# Minibinder variants against a Streptomyces RNA 2',3'-cyclic phosphodiesterase

The target is RNA 2',3'-cyclic phosphodiesterase from Streptomyces.

Target sequence: MAEEQTITVFTSLEIPTQLVDSMITMQQGRDEMEPQHRDAIHLTLAFLGRLDAEKLADAAAFLSGKTWTAPLIRFTGQVRHGSWALKSDPDYHYDEATIQKGEQIRLGIEPVPELLGIYSDLTRNLGGAEDDYWPHVTLGVARRNVPAASMNTLDIPRQGGPARSLDLRQESEEAHHRVLVTRDFS

Starting binder, the first template: MTREQKRRLDEIIETLITILQILAGLYFDTVNAEGEESENAQTIFAILKDLYAILYKLLILYDNN

The two are predicted to dock like this:
Amino acid sequence: MAEEQTITVFTSLEIPTQLVDSMITMQQGRDEMEPQHRDAIHLTLAFLGRLDAEKLADAAAFLSGKTWTAPLIRFTGQVRHGSWALKSDPDYHYDEATIQKGEQIRLGIEPVPELLGIYSDLTRNLGGAEDDYWPHVTLGVARRNVPAASMNTLDIPRQGGPARSLDLRQESEEAHHRVLVTRDFS
Amino acid sequence: MTREQKRRLDEIIETLITILQILAGLYFDTVNAEGEESENAQTIFAILKDLYAILYKLLILYDNN
């Protein structure tokens, strides 16, 4: 049997423009970080993995047919770092005090009931549930080892806003993940 | 595939995604007005599935080039 070609997809929220702008500001002047592109900034919900055409259509139909309340998106002020890709490297050892080259620098998002409700609906119906789901937005990727404490100078805003939309995206090796479905909350 | 051909394919893919968004809206409006089991709702849903299958092939073509 020939091997079936697949695409990799995930669901995500688009965060308010003012929070995106604040992330762009946080990136400025930090040459230790490869900044996340404005167009790539997102809050991942369910990661659906490799889908065939039938499953892609089913996911798109589910997203189009449900109605949700726009969740409040607000930074918690927590910063974490890590990389699931680096976990397969036998020389990689997570160190809380050191952001290592290639790790993502992640800003925590408050897990309000509406956000977790969407996450639960998506994972229950489409799959992709994680044991320790921690909502976050990636600020950038470390270009070299730096102390984790260097991120204490980030000016993380306290005021949030409603999510703009719920997307289904194709994961790509390119910097821009193509949006396949968008549901505006308003 | 040339750079220009790939740009044209990207344009086609984005246009199809837009059409699918509109058609999905029509599907759910039809379900709300006539019920999920209506002939119109079932027909539109089948068309949606066929168009997603076409989109899928286009995405694979794009990614292979």

All structures and binding changes here come from a model's prediction of each variant's interface, not from measurement.

## Leucine 59 to tyrosine, asparagine 64 to serine

The binder's Leu59 rests against target Ile7 and Leu180, while its Asn64 grazes Gln5. With tyrosine and serine in their places, the mutant ranks far lower. The model cannot place it reliably, so there are no new contacts to read. Tyrosine may be too bulky for the leucine's site.

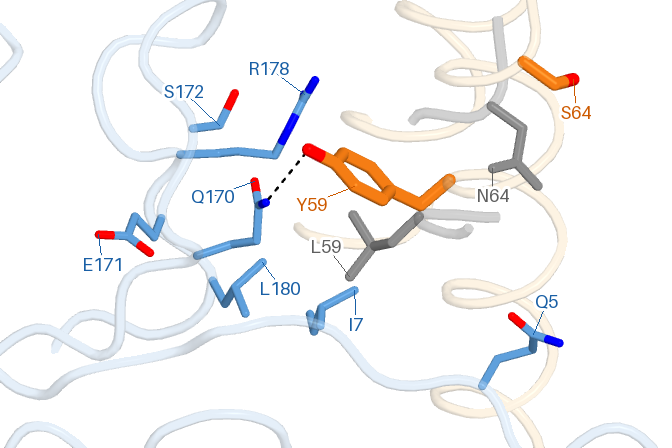
Leucine 59 to tyrosine and asparagine 64 to serine (old side chains gray, new orange) near target Gln5, Ile7 and Leu180 (blue). In every panel, a dashed line is a polar contact in that particular model; only those that persist from model to model count as bonds in the text.

## Alanine 24 to tyrosine, leucine 59 to proline

Tyrosine replaces binder Ala24, which skims target Ser64, and proline replaces the leucine lying on target Ile7 and Leu180. Predicted binding is much weaker, again without a dependable pose. Proline probably disrupts the second helix, although the added ring could also crowd the interface.

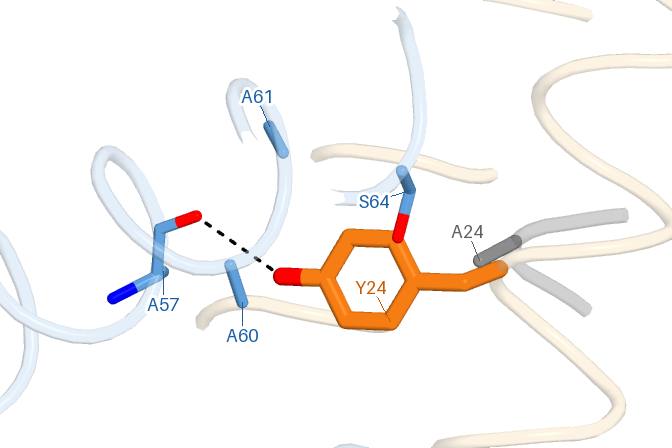
Alanine 24 to tyrosine beside target Ala60, Ala61 and Ser64.

## Isoleucine 60 to tyrosine, aspartate 63 to lysine

Binder Ile60 lies along target Gln5, Thr6 and Ile7, and binder Asp63 hydrogen-bonds to target Gln170. Mutating both is expected to hurt. The tyrosine reaches only Gln5, and the lysine gives up the hydrogen bond, merely brushing Thr6. Either loss could matter.

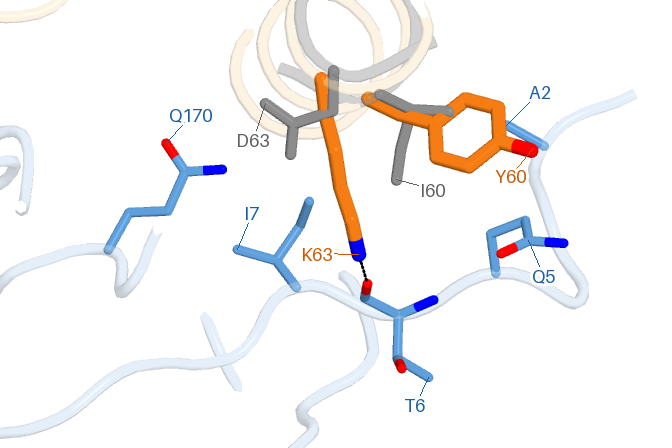
Isoleucine 60 to tyrosine and aspartate 63 to lysine near target Gln5, Thr6, Ile7 and Gln170.

## Lysine 49 to valine, tyrosine 62 to phenylalanine

Binder Lys49 forms a salt bridge with target Glu54, while binder Tyr62 hardly reaches target Glu174 and Arg178. The double mutant ranks higher and becomes the template.

Val49 sits against target Ala53 and Glu54, and Phe62 against target Glu174 and Ala175. Binder Ala24, Tyr27 and Phe45 gain contacts on the target helix, while Tyr56, Leu59 and Ile60 lose some of theirs. Nonpolar packing may be worth more here than the salt bridge, but neither mutation can be credited alone.

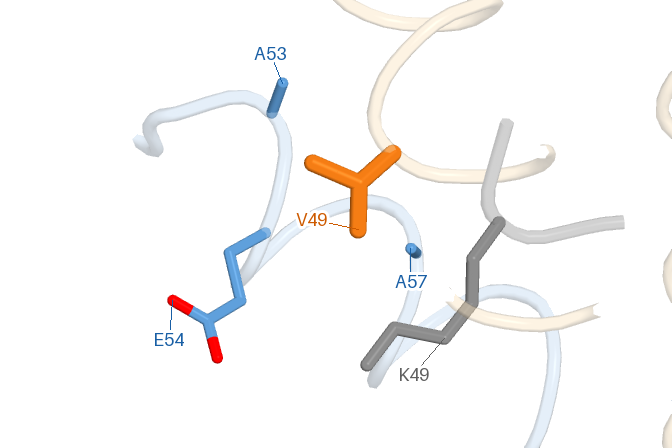
Lysine 49 to valine beside target Ala53, Glu54 and Ala57.

## Tyrosine 52 to phenylalanine, phenylalanine 62 to histidine

The template's Tyr52 covers target Ala53, Leu56, Ala57 and Ala60, and its Phe62 leans on Glu174 and Ala175. These mutations are predicted to diminish binding. Phe52 keeps the same partners, but His62 makes only glancing contact, and binder Asp63 ends up near the like-charged target Glu174. That points tentatively to the histidine.

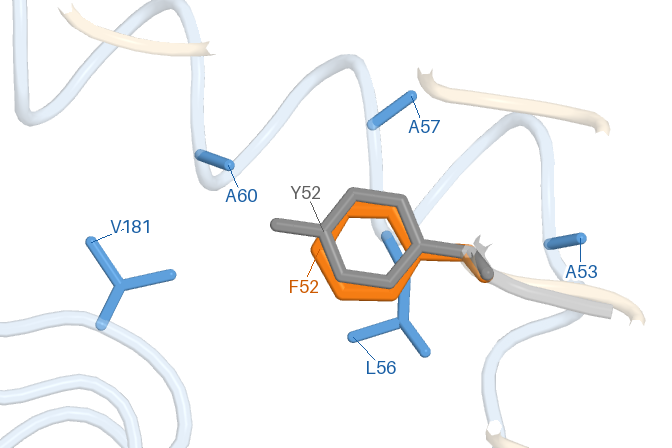
Tyrosine 52 to phenylalanine among target Ala53, Leu56, Ala57 and Ala60.

## Isoleucine 13 to tyrosine, leucine 59 to lysine

Binder Ile13 and Leu59 both touch target Arg178, and the leucine also meets Gln170. With tyrosine and lysine substituted, predicted binding is far weaker.

The binder shifts: Tyr13 finds no lasting partner, and Lys59 contacts target Thr182 and pairs with Asp184. Binder Lys6, Ile17 and Gln21 lose their respective links to target Glu174, Arg178 and Thr182. A charge in a nonpolar site, a bulky ring beside the arginine, or both may displace it.

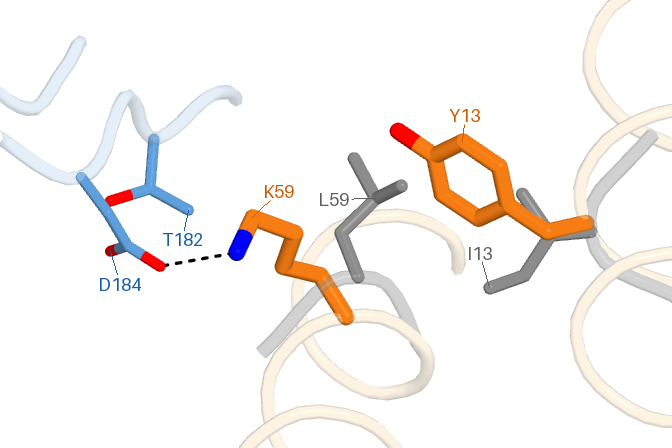
Leucine 59 to lysine and isoleucine 13 to tyrosine, with target Thr182 and Asp184 and the old binder overlaid on the new pose.

## Tyrosine 52 to phenylalanine, leucine 55 to glycine

Phenylalanine again replaces binder Tyr52 on the alanine-rich target helix, and glycine replaces binder Leu55, which just reaches target Leu180. The pair is predicted to be harmless, and the template stays. Phe52 preserves the ring's contacts, while Gly55 has no steady ones. The tyrosine hydroxyl thus looks dispensable, adding to the suspicion that His62 causes the earlier drop.

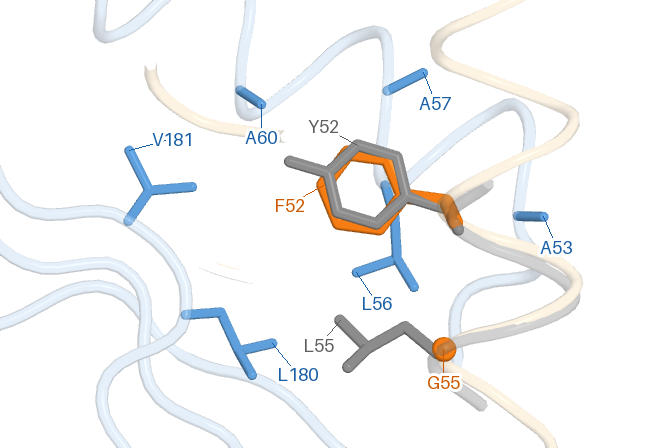
Tyrosine 52 to phenylalanine and leucine 55 to glycine near target Leu56, Ala57 and Leu180.

## Leucine 48 to methionine, isoleucine 60 to serine

Binder Leu48 grazes target Ala57, and binder Ile60 now contacts only target Gln5. Together the mutations are predicted to boost binding, and both are carried forward.

Met48 settles onto Ala57, Ser60 leaves the interface, and binder Ala24 gains a backbone hydrogen bond to target Ser64. Some contacts with target Gln170 and Glu174 disappear. Flexible methionine may improve the fit along the target helix, though its share cannot be separated from the serine's.

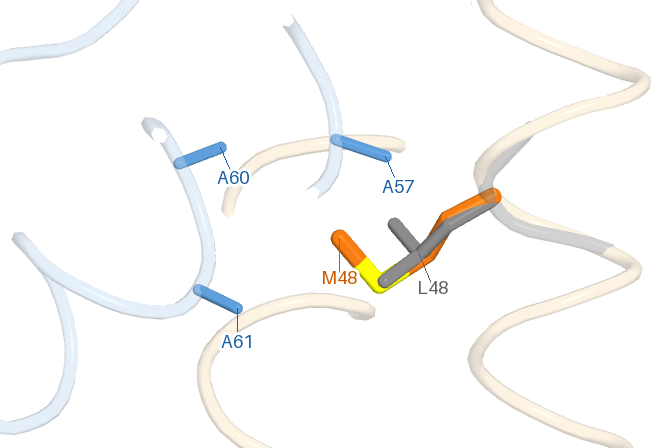
Leucine 48 to methionine beside target Ala57, Ala60 and Ala61.

## Aspartate 63 to asparagine

In this template, Asp63 only brushes target Gln170 and Glu174. Swapping it for its neutral amide leaves the ranking about the same, and the mutation is not kept. Asn63 makes the same faint contacts, suggesting that the negative charge matters little.

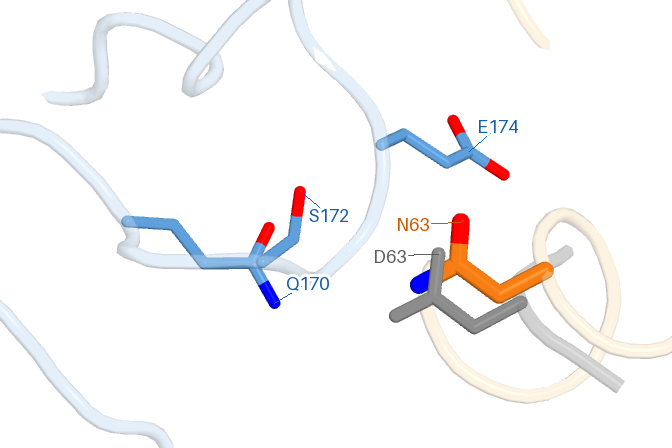
Aspartate 63 to asparagine near target Gln170, Ser172 and Glu174.

## Tyrosine 56 to isoleucine

Binder Tyr56 nestles among target Gln5, Thr6, Ile7, Leu51, Asp52, Ala53 and Leu56, hydrogen-bonding to the backbone of Leu51 and Asp52. Predicted binding is stronger with isoleucine, which joins the template.

Ile56 loses those hydrogen bonds but keeps every packing partner except Leu51, and binder Leu59 regains target Gln170. A compact, branched side chain may fit this site better. A buried hydroxyl must also shed its water, so its hydrogen bonds may bring little net benefit.

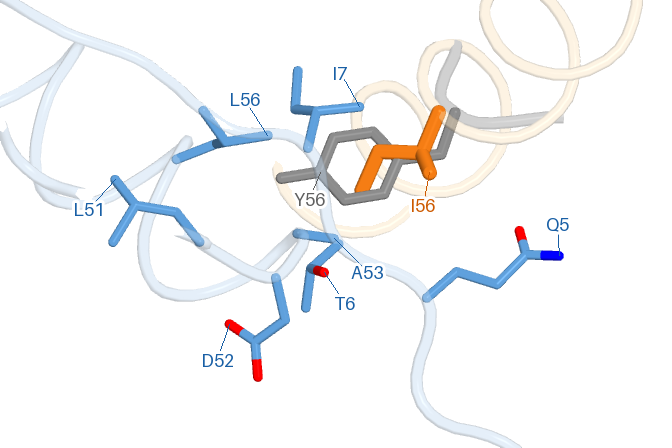
Tyrosine 56 to isoleucine among target Ile7, Leu51, Asp52 and Leu56.

## Tyrosine 52 to methionine, isoleucine 56 to methionine

Methionines replace binder Tyr52, which spans target Ala53 to Ala60, and binder Ile56, seated between target Ile7 and Leu56. This mutant ranks lower. Met52 no longer reaches Ala60, Met56 keeps the isoleucine's partners, and binder Leu59 loses target Ile7. Flexible chains may fill these sites less well than a ring and a branched side chain, though either mutation could be responsible.

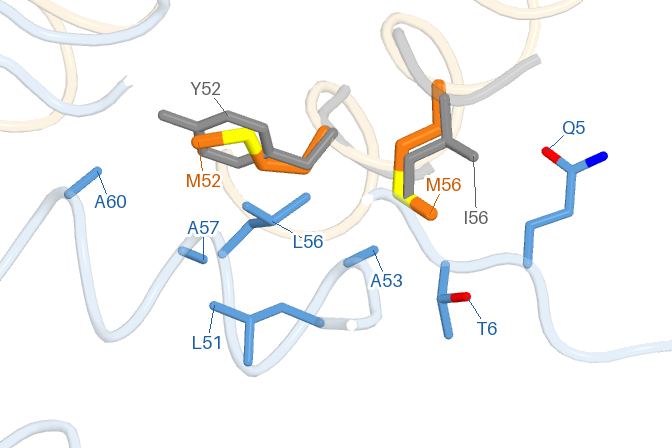
Isoleucine 56 to methionine and tyrosine 52 to methionine near target Ala53, Leu56 and Ala60.

## Phenylalanine 28 to valine, leucine 59 to isoleucine

Binder Phe28 lies on target Ser64 and Gly65, and binder Leu59 on target Ile7, Gln170 and Arg178. Predicted binding barely moves with these mutations, so the template stands. Val28 retains both partners, Ile59 keeps only Ile7, and binder Ala24 loses its hydrogen bond. Unlike the earlier replacements at position 59, isoleucine preserves both size and aliphatic character, which may explain the tolerance.

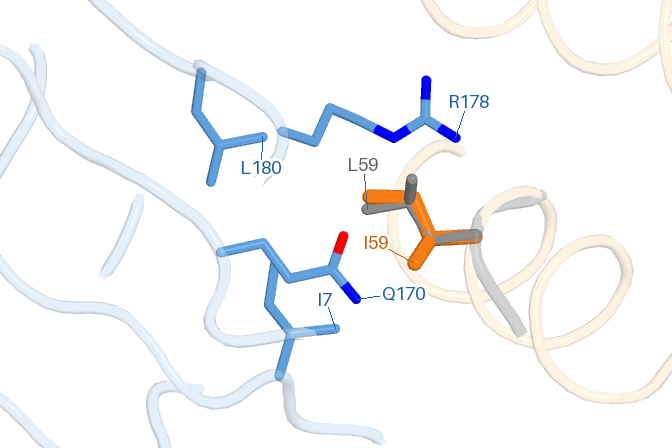
Leucine 59 to isoleucine near target Ile7, Gln170, Arg178 and Leu180.

## Threonine 43 to glutamate, phenylalanine 45 to lysine

Binder Thr43 has no stable partner on the target, whereas Phe45 rests on target Ala57 and Asp58. Placing charges at both positions is expected to neither help nor hurt, and they are not retained. Glu43 stays off the interface, while Lys45 keeps the packing and adds a salt bridge to Asp58. Competition from water may limit that bridge's value.

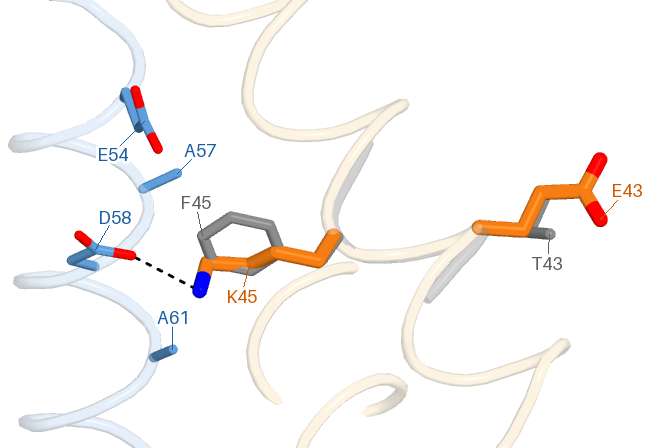
Phenylalanine 45 to lysine and threonine 43 to glutamate, with target Ala57 and Asp58.

## Aspartate 10 to asparagine, alanine 24 to glycine

Binder Asp10 makes a salt bridge with target Arg178, and binder Ala24 touches target Ala60 and hydrogen-bonds to Ser64. The mutant ranks about level with the template and is set aside. Asn10 still hydrogen-bonds to Arg178, while Gly24 only skims Ser64. New links from binder Lys6 to target Glu174 and binder Asp63 to target Ser172 may offset the losses.

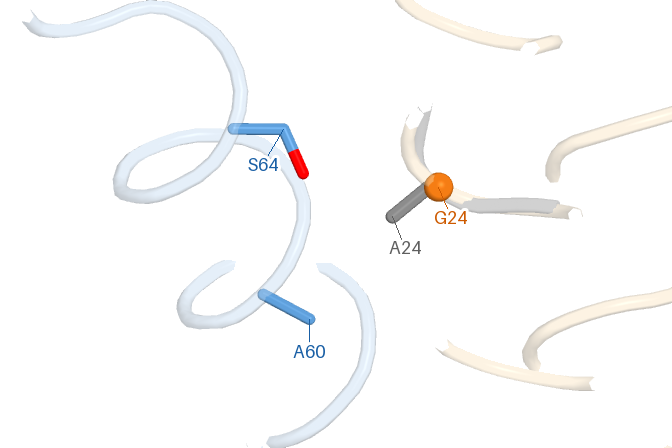
Alanine 24 to glycine beside target Ala60 and Ser64.

## Glutamine 21 to leucine

Binder Gln21 lies against target Val181 and hydrogen-bonds to the backbone of Thr182. Leucine here is predicted to be harmless but is not adopted. It keeps the Val181 contact without the hydrogen bond, while binder Lys6 and Asp63 again engage target Glu174 and Ser172. The bond appears either minor or readily compensated.

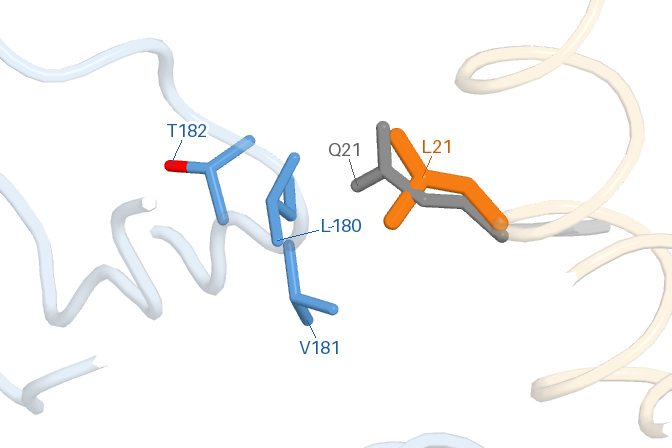
Glutamine 21 to leucine beside target Leu180, Val181 and Thr182.

## The final template and what the target favors

The best design ranks far higher than the start. It carries leucine 48 to methionine, lysine 49 to valine, tyrosine 56 to isoleucine, isoleucine 60 to serine and tyrosine 62 to phenylalanine.

Final sequence: MTREQKRRLDEIIETLITILQILAGLYFDTVNAEGEESENAQTIFAIMVDLYAILIKLLSLFDNN

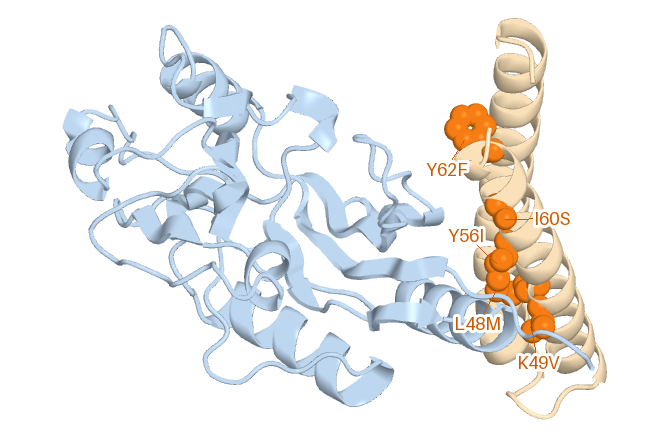
The final complex, with the target pale blue, the binder pale orange and the side chains that differ from the start as orange spheres.

In the confidently predicted interface, the binder's first helix holds target Arg178 with acidic Asp10 and Glu14 and aliphatic Ile13 and Ile17. Binder Gln21 meets the target strand at Val181, and binder Ala24, Tyr27 and Phe28 line the target helix from Ala60 to Gly65.

On the binder's second helix, the predictions favor well-fitted nonpolar side chains: methionine at 48, valine at 49, an aromatic ring at 52, isoleucine at 56, and leucine or isoleucine at 59. Only the gain at 56 is traced to a single mutation. Individual polar bonds at binder positions 21, 45, 49 and 56 appear to matter less than packing.

The predictions argue against tyrosine, proline or lysine at binder position 59, histidine at 62, methionines at both 52 and 56, and tyrosine at 60 with lysine at 63, though each of these warnings rests on double mutants.